User: The target is a TonB C-terminal domain-containing protein from Oxalobacteraceae.

Target sequence: MSNKMFANKHYLGLVAALLLSGAASAIEVPATPDSRNCKADYPRAALANEEQGTVSMSLLVSAGGEVKDSRINKSSGSRALDNAALRKLAACKFAPGSKDGAPADTWTRVDYAWKID

Starting minibinder: SEEERRELLRELISEMFMTGLFLYFYELGVSPEEFEELLREVKRRRRERGEGGNAAIVVEGGTEEQQAEITYKLEKLYMEDLKRDMEEYLRQ

Predicted complex (target, then binder):
Amino acid sequence: MSNKMFANKHYLGLVAALLLSGAASAIEVPATPDSRNCKADYPRAALANEEQGTVSMSLLVSAGGEVKDSRINKSSGSRALDNAALRKLAACKFAPGSKDGAPADTWTRVDYAWKID
Amino acid sequence: SEEERRELLRELISEMFMTGLFLYFYELGVSPEEFEELLREVKRRRRERGEGGNAAIVVEGGTEEQQAEITYKLEKLYMEDLKRDMEEYLRQ
């Protein structure tokens, strides 16, 4: 009876349904940059002063892949680097994020690490 | 660590594209020495325009495969822009 469990395919179906349900309700895929123009130019003064660092941002990316809103979560330590990254990413085209397999407006957290060659 | 893995992957992708760039110009008759001079001068001009740095973009919450794809696409775009500038320099 237990190996016929749930007549005896229903047990496997029930488990699969639970996993699919949980996965479906938890599936949000973040937006990702998808444009030739997502790398910001290094601000001239910052490059000359050898400023580097990581700026953390949150971007609201529409289902169409456009950035609708943005904010800085943590500064790189350089206002010039922060602003350059924010401006460039705000103009960058994204592959939109999704909810349950459909494109949706999503908040995406992005770290932009400025490094000198 | 995961950060070290990401940096290593970026370096490997960059070297792959740079090798391809070298071979492209070699087929056009640019010697290895000339290629190095060309690359150095173009990078210098790009730096004067504020294009002389590089950046890594990390999206939190994505899979490692998604991050690798982001890195690949962005390095490709960088190398295509670099190639274009190098071609333009040779035309002068």
């Amino acid at each position: 009876m237990s190996n016929k469990m749930f007549a005896n395919k229903h047990y496997l179906g029930l488990v699969a349904a639970l996993l699919l349900s949980g996965a479906a309700s938890a599936i949000e895929v973040p937006a990702t940059p998808d444009s030739r123009n997502c790398k910001a130019d290094y601000p001239r003064a910052a490059l000359a002063n050898e400023e580097q660092g990581t700026v953390s941002m949150s971007l609201l990316v529409s289902a169409g892949g456009e950035v609708k809103d943005s904010r800085i979560n943590k500064s790189s330590g350089s206002r010039a680097l922060d602003n350059a990254a924010l401006r460039k990413l705000a103009a960058c085209k994204f592959a939109p994020g999704s909810k349950d397999g459909a494109p949706a407006d999503t908040w995406t957290r992005v770290d932009y690490a400025w490094k000198i060659d | 660590s995961e950060e070290e893995r990401r940096e290593l992957l970026r370096e490997l992708i960059s070297e792959m594209f740079m090798t391809g760039l070298f071979l492209y110009f070699y087929e056009l008759g640019v010697s290895p020495e000339e290629f190095e001079e060309l690359l150095r001068e173009v990078k210098r001009r790009r730096r004067e325009r504020g294009e002389g740095g590089n950046a890594a973009i990390v999206v939190e919450g994505g899979t490692e495969e998604q991050q690798a794809e982001i890195t690949y696409k962005l390095e490709k775009l960088y190398m295509e822009d670099l190639k274009r500038d190098m071609e333009e320099y040779l035309r002068q």

Model: All structures and effects described here come from comparing computed predictions, not from measurements.

User: What does binder Lys73 to Glu do in the first round?

Model: Predicted affinity increases greatly, making this the running best. In helix 3, Lys73 forms a salt bridge with target Asp34, whereas Glu only grazes target Ser35 and Arg36. The binder shifts: its Gln66 and Leu74 now meet target Thr32 and Ser35, while its Gly50 loses a backbone hydrogen bond to target Tyr42. The benefit may come from this repositioning.

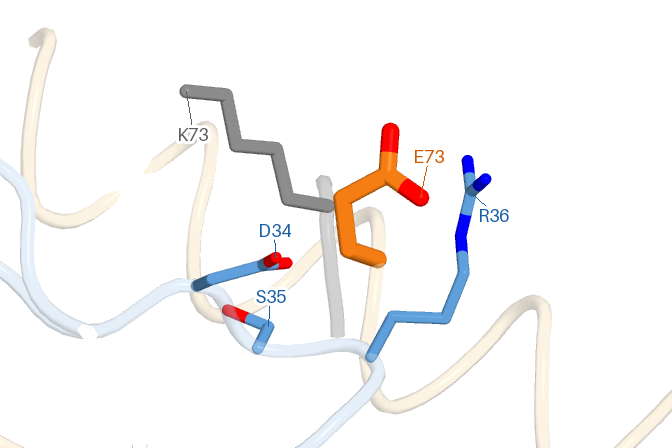
Lys73 to Glu near target Asp34, Ser35 and Arg36, with the old side chain gray, the new one orange and target residues blue. These views use one predicted model apiece and draw its polar contacts as dashes; only those that persist from model to model count as bonds in the text.

User: What about Glu60 to Leu, in a binder loop?

Model: Predicted affinity is about the same, so Glu stays. Leu gives up a salt bridge with target Arg109 but keeps the backbone hydrogen bond and packing there, suggesting that the charge is dispensable.

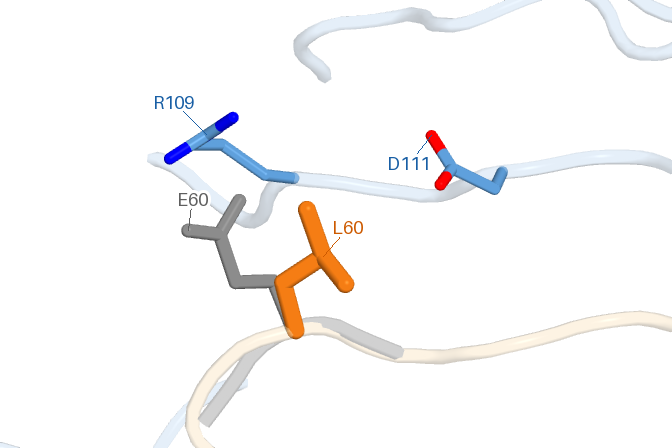
Glu60 to Leu beside target Arg109 and Asp111.

User: And Arg47 to Lys, in the binder's helix 2?

Model: The calculation has no clear preference, and the running best stands. Both long, positive side chains rest against target Leu47. Lys adds a salt bridge with target Glu50, to no evident benefit.

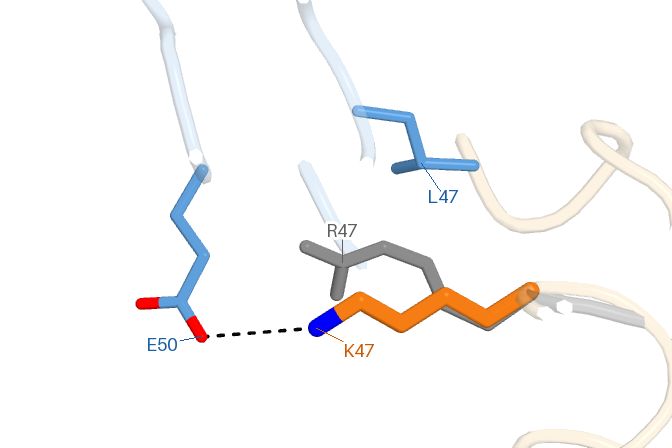
Arg47 to Lys with target Leu47 and Glu50, the old binder overlaid on the new pose.

User: How do binder Arg10 to Met and Arg49 to Thr fare together?

Model: The modelled interaction is essentially unchanged, and neither is kept. Met removes a positive charge in helix 1 near target Lys115 but finds no lasting contact. In helix 2, Thr only brushes target Arg44, as Arg does.

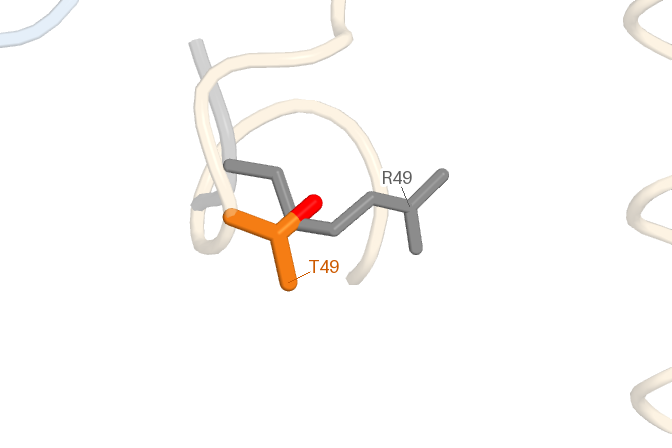
Arg49 to Thr, with no target residue near enough to draw.

User: What happens with Val59 to Met, in the binder's strand?

Model: Predicted affinity decreases, so Val stays. Val sits against target Pro30 and Pro33, while Met trades Pro30 for Thr32, which binder Gln66 stops touching. A compact, branched side chain may fit these prolines better.

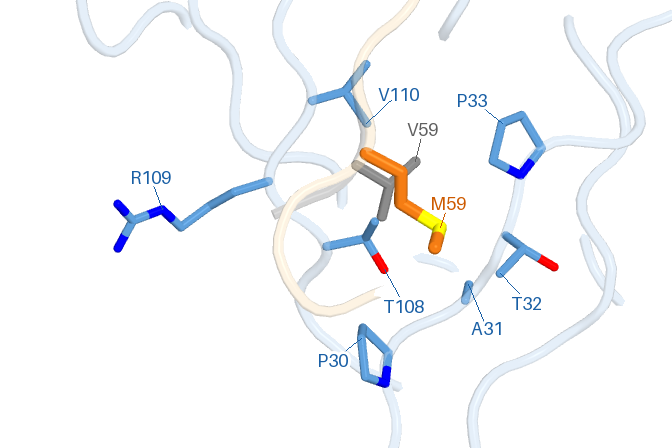
Val59 to Met among target residues including Pro30, Thr32 and Pro33.

User: What about binder Glu7 to Asp with Asn54 to Ser?

Model: Predicted affinity holds level, leaving the running best in place. The shorter Asp in helix 1 loses the salt bridge to target Lys115. In the strand, Ser loses a hydrogen bond to target Lys39 but preserves backbone pairing with Lys115. Neither lost contact appears essential.

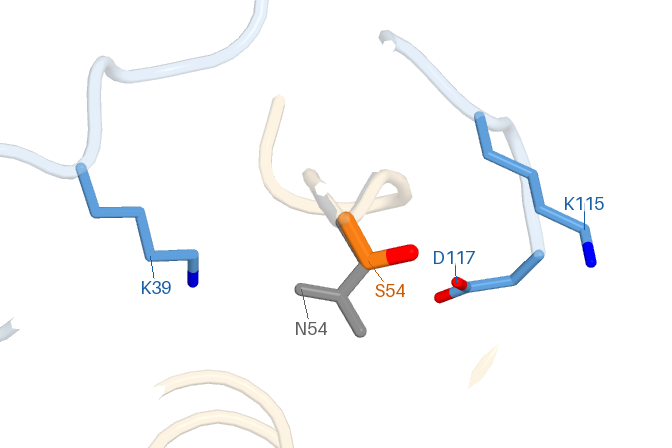
Asn54 to Ser near target Lys39, Lys115 and Asp117.

User: And Ile57 to Val, in the same binder strand?

Model: The modelled interaction gets much weaker, and Ile is retained. Ile nestles against target Cys38 and Tyr112; Val meets target Pro33 and Thr108 in a shifted pose. Binder Asn54 and Gln66 lose contacts, and binder Arg46 approaches the like-charged target Lys39. Ile's extra carbon probably helps seat the strand.

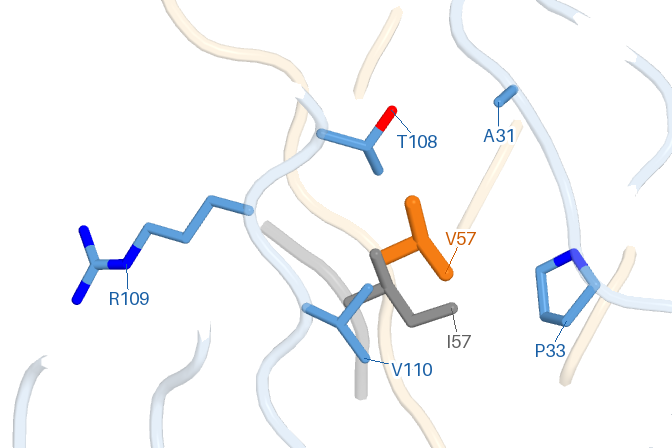
Ile57 to Val near target Pro33 and Thr108, the old binder overlaid on the new pose.

User: What comes of binder Asn54 to Ile plus Leu74 to Ala?

Model: The pair is disfavored by the calculation and set aside. Ile keeps the backbone pairing but exchanges a hydrogen bond to target Lys39 for packing against target Asp117. In helix 3, Ala scarcely reaches target Ser35, where Leu rests. Either loss could be responsible.

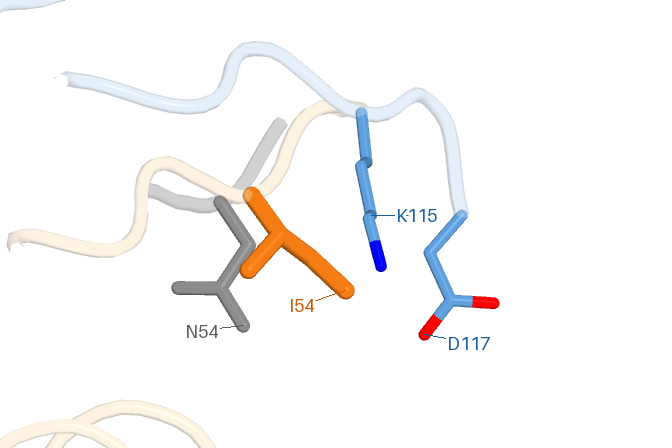
Asn54 to Ile with target Lys115 and Asp117, the old binder overlaid on the new pose.

User: How does Asp81 to Glu do, in the binder's helix 3?

Model: Predicted affinity is higher, and Glu81 joins the running best. Asp has no stable partner, whereas Glu forms a salt bridge with target Lys39, probably thanks to its longer reach. Binder Glu73 and Glu80 also engage target Arg36, and binder Lys43 meets target Asp117.

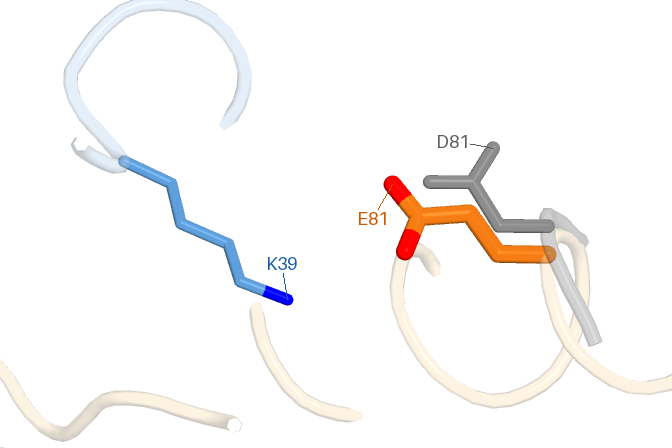
Asp81 to Glu beside target Lys39.

User: What about Ile70 to Ala, in that helix?

Model: Predicted affinity decreases sharply, so Ile stays. Both touch target Pro33, but with Ala the pose moves: binder Val59 leaves Pro33, and binder Glu73 and Glu80 lose contacts with target Arg36. Ile's shape may hold the helix in position.

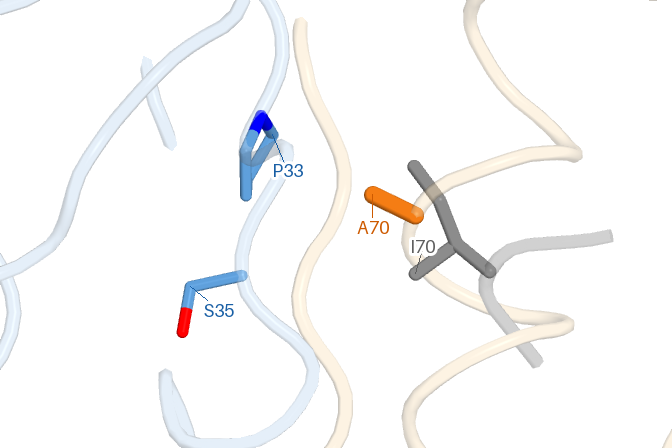
Ile70 to Ala near target Pro33 and Ser35.

User: And a round with binder Arg10 to Glu and Lys76 to Trp?

Model: The modelled interaction gets stronger, and both are carried forward. Glu10 replaces a like-charge encounter with target Lys115 with a salt bridge. In helix 3, Trp lies against target Arg36, which Lys hardly reaches, although binder Glu80 loses its bridge there. Either substitution could supply the gain.

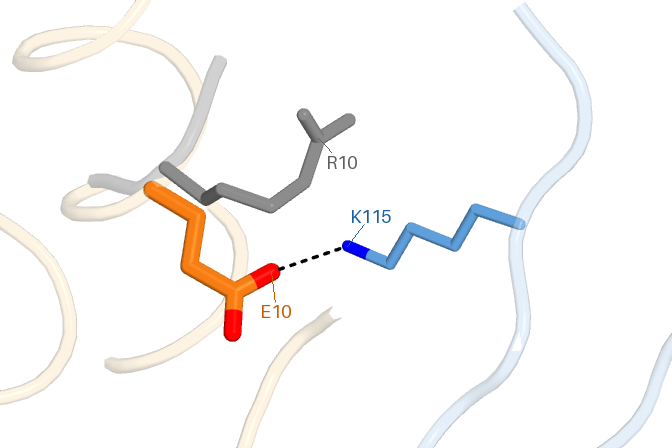
Arg10 to Glu beside target Lys115.

User: What does Gly52 to Glu do, in a binder loop?

Model: It is strongly disfavored by the calculation, so Gly remains. Both only skim target Tyr42 and Leu47, but with Glu, binder Gly53 and Tyr78 lose their hydrogen bonds to target Asp117. The loop may need glycine's small size or backbone freedom.

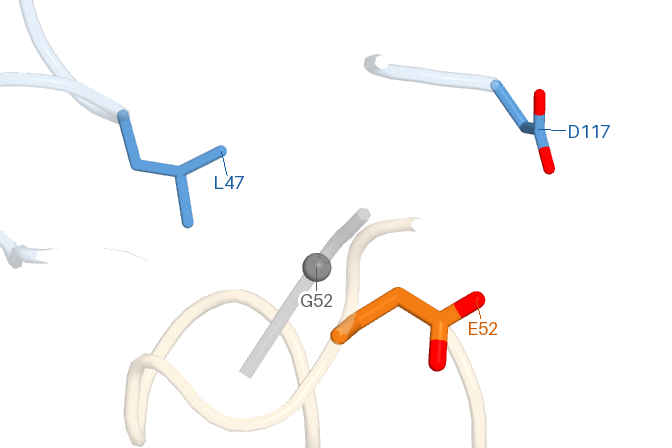
Gly52 to Glu near target Leu47 and Asp117.

User: How about binder Arg49 to Gln with Ile70 to His?

Model: Predicted affinity is much lower, and neither is adopted. Gln preserves the backbone hydrogen bond that Arg49 now makes to target Arg44. His still touches target Pro33 and adds a hydrogen bond to Ser35, but binder Ile57 and Gln66 lose packing against target Cys38 and Thr32. A polar ring may fit poorly here, though its effect is not isolated.

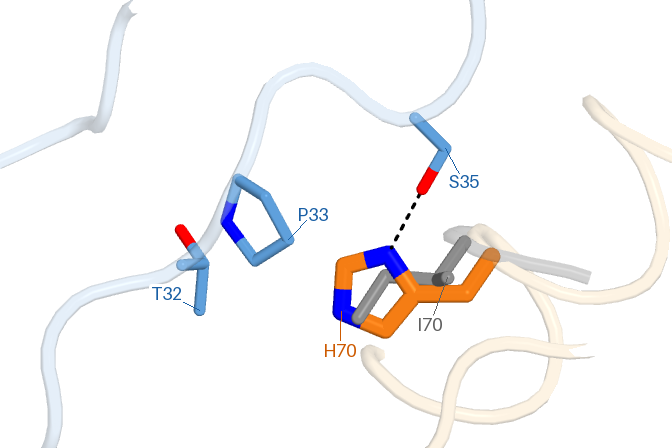
Ile70 to His with target Thr32, Pro33 and Ser35.

User: What follows from binder Arg47 to Phe and Val59 to Trp?

Model: The calculation strongly disfavors the pair, and the running best stands. Arg47 and Val59 contact target Leu47 and Pro30, respectively, but the variant cannot be placed reliably, so its contacts offer no explanation. Crowding by Trp is only a possibility.

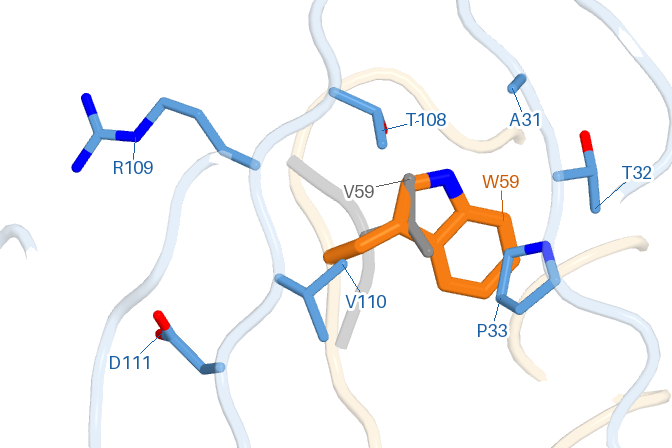
Val59 to Trp among target residues including Thr32, Pro33 and Val110.

User: And binder Ile70 to Leu with Leu74 to Glu?

Model: Predicted affinity decreases steeply, so both are dropped. Leu70 still meets target Pro33, but Glu74 loses most of the contact with target Ser35, and binder Leu77 leaves target Lys39. Altered branching or the new charge could disturb this helix face.

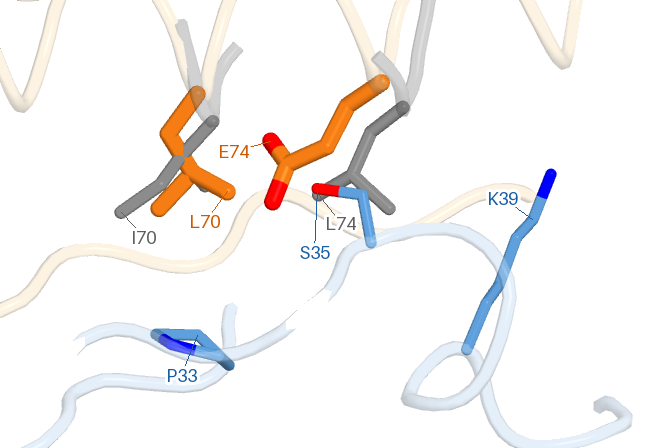
Ile70 to Leu and Leu74 to Glu near target Pro33, Ser35 and Lys39.

User: What about binder Arg47 to Met with Gly52 to Tyr?

Model: The modelled interaction gets far weaker, and neither is kept. Met maintains contact with target Leu47. Tyr adds packing against target Leu47, Ile116 and Asp117 and a hydrogen bond to Asp117, yet binder Gly53 and Asn54 lose backbone hydrogen bonds. This again hints at a need for glycine, though Met may contribute.

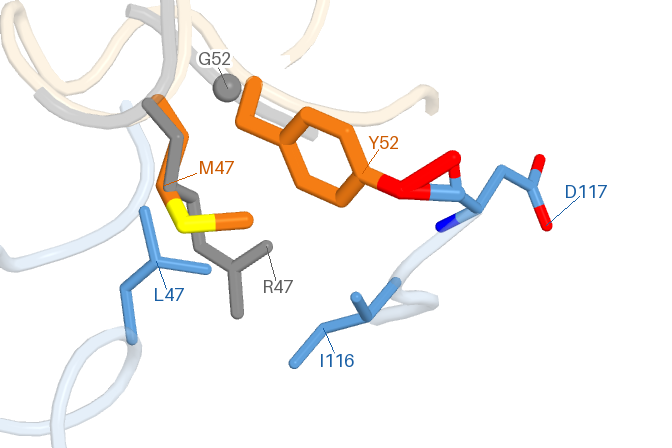
Gly52 to Tyr and Arg47 to Met with target Leu47, Ile116 and Asp117, the old binder overlaid on the new pose.

User: How does binder Arg49 to Tyr fare?

Model: Predicted affinity is lower, so Arg stays. The backbone hydrogen bond to target Arg44 gives way to a glancing contact, perhaps because the ring sits less easily there than Arg or Gln.

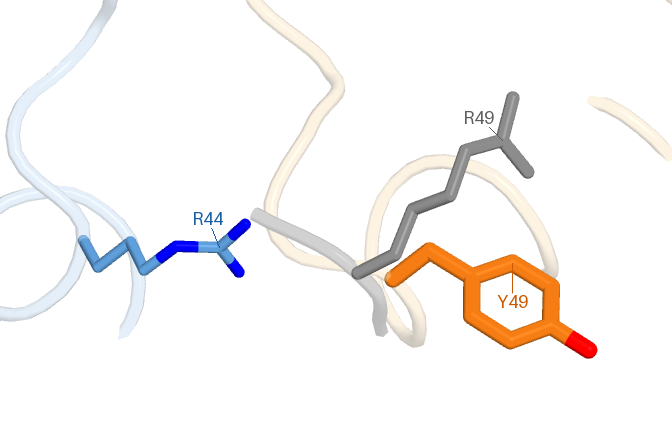
Arg49 to Tyr beside target Arg44.

User: And Lys43 to His, in the binder's helix 2?

Model: The substitution is disfavored by the calculation and left out. Both residues touch target Asp117, whose hydrogen bond moves from binder Gly53 to Gly52. The contacts give no clear cause, although mostly neutral His may suit that acid less well.

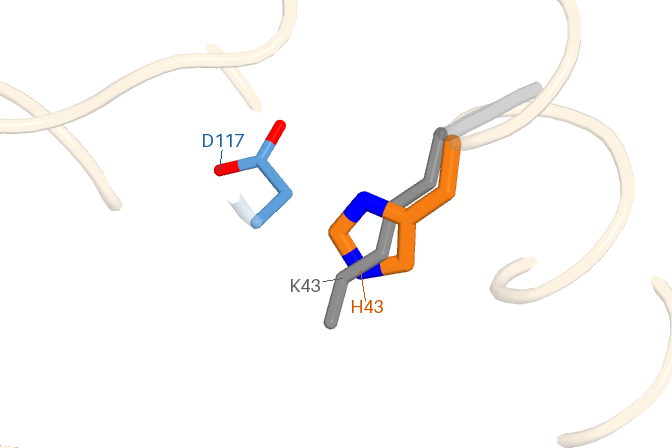
Lys43 to His with target Asp117, the old binder overlaid on the new pose.

User: What do binder Gly62 to Ala and Trp76 to Glu do?

Model: Predicted affinity increases, and both enter the running best. In its loop, Ala62 only grazes target Pro30, as Gly does. Glu76 replaces packing against target Arg36 with a salt bridge, while binder Glu73 loses its own. Binder Arg46 gains a bridge to target Asp117, though near the like-charged Lys39, and binder Ile70 reaches target Thr32. Charge pairing plausibly helps, but neither substitution is tested alone.

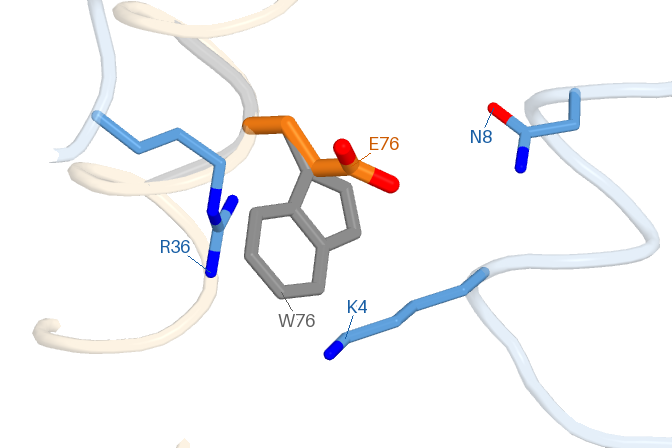
Trp76 to Glu with target Lys4, Asn8 and Arg36, the old binder overlaid on the new pose.

User: Which design is best overall?

Model: The one carrying Arg10 to Glu, Gly62 to Ala, Lys73 to Glu, Lys76 to Glu and Asp81 to Glu. Its predicted affinity is much higher than the starting design's, and its interface is modelled with confidence.

Final sequence: SEEERRELLEELISEMFMTGLFLYFYELGVSPEEFEELLREVKRRRRERGEGGNAAIVVEGATEEQQAEITYELEELYMEELKRDMEEYLRQ

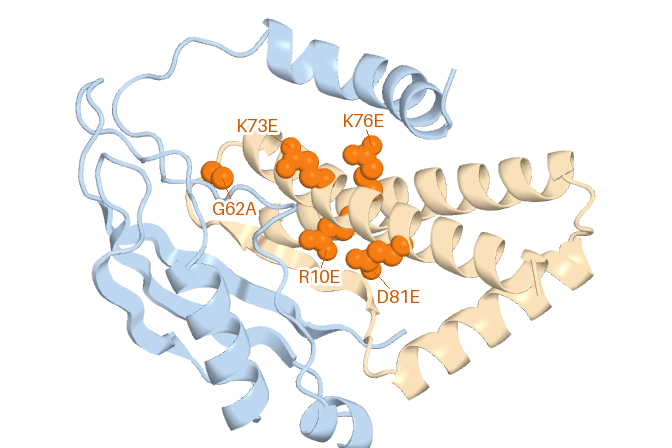
The whole final complex, with the target pale blue, the binder pale orange and side chains that differ from the start as orange spheres.

User: What does this target want from a binder?

Model: The predictions favor a binder backbone that pairs, through positions 54, 56, 58 and 60, with target Lys115, Ala113, Asp111 and Arg109. Closely fitting hydrophobic side chains accompany it: binder Ile57 against target Cys38 and Tyr112, Val59 against target Pro30 and Pro33, and Ile70 against target Thr32 and Pro33.

They also favor an acidic helix 3, with Glu73 and Glu81 facing target Arg36 and Lys39, each supported by a single substitution. Evidence for binder Glu76 and Leu74 comes only from paired changes.

In the binder, the predictions argue against shrinking Ile57 or Ile70, enlarging Val59, replacing Gly52, or placing His at 43 or Tyr at 49. Leu at 60 and Lys at 47 are tolerated, so a salt bridge gained or lost is not enough to judge a design.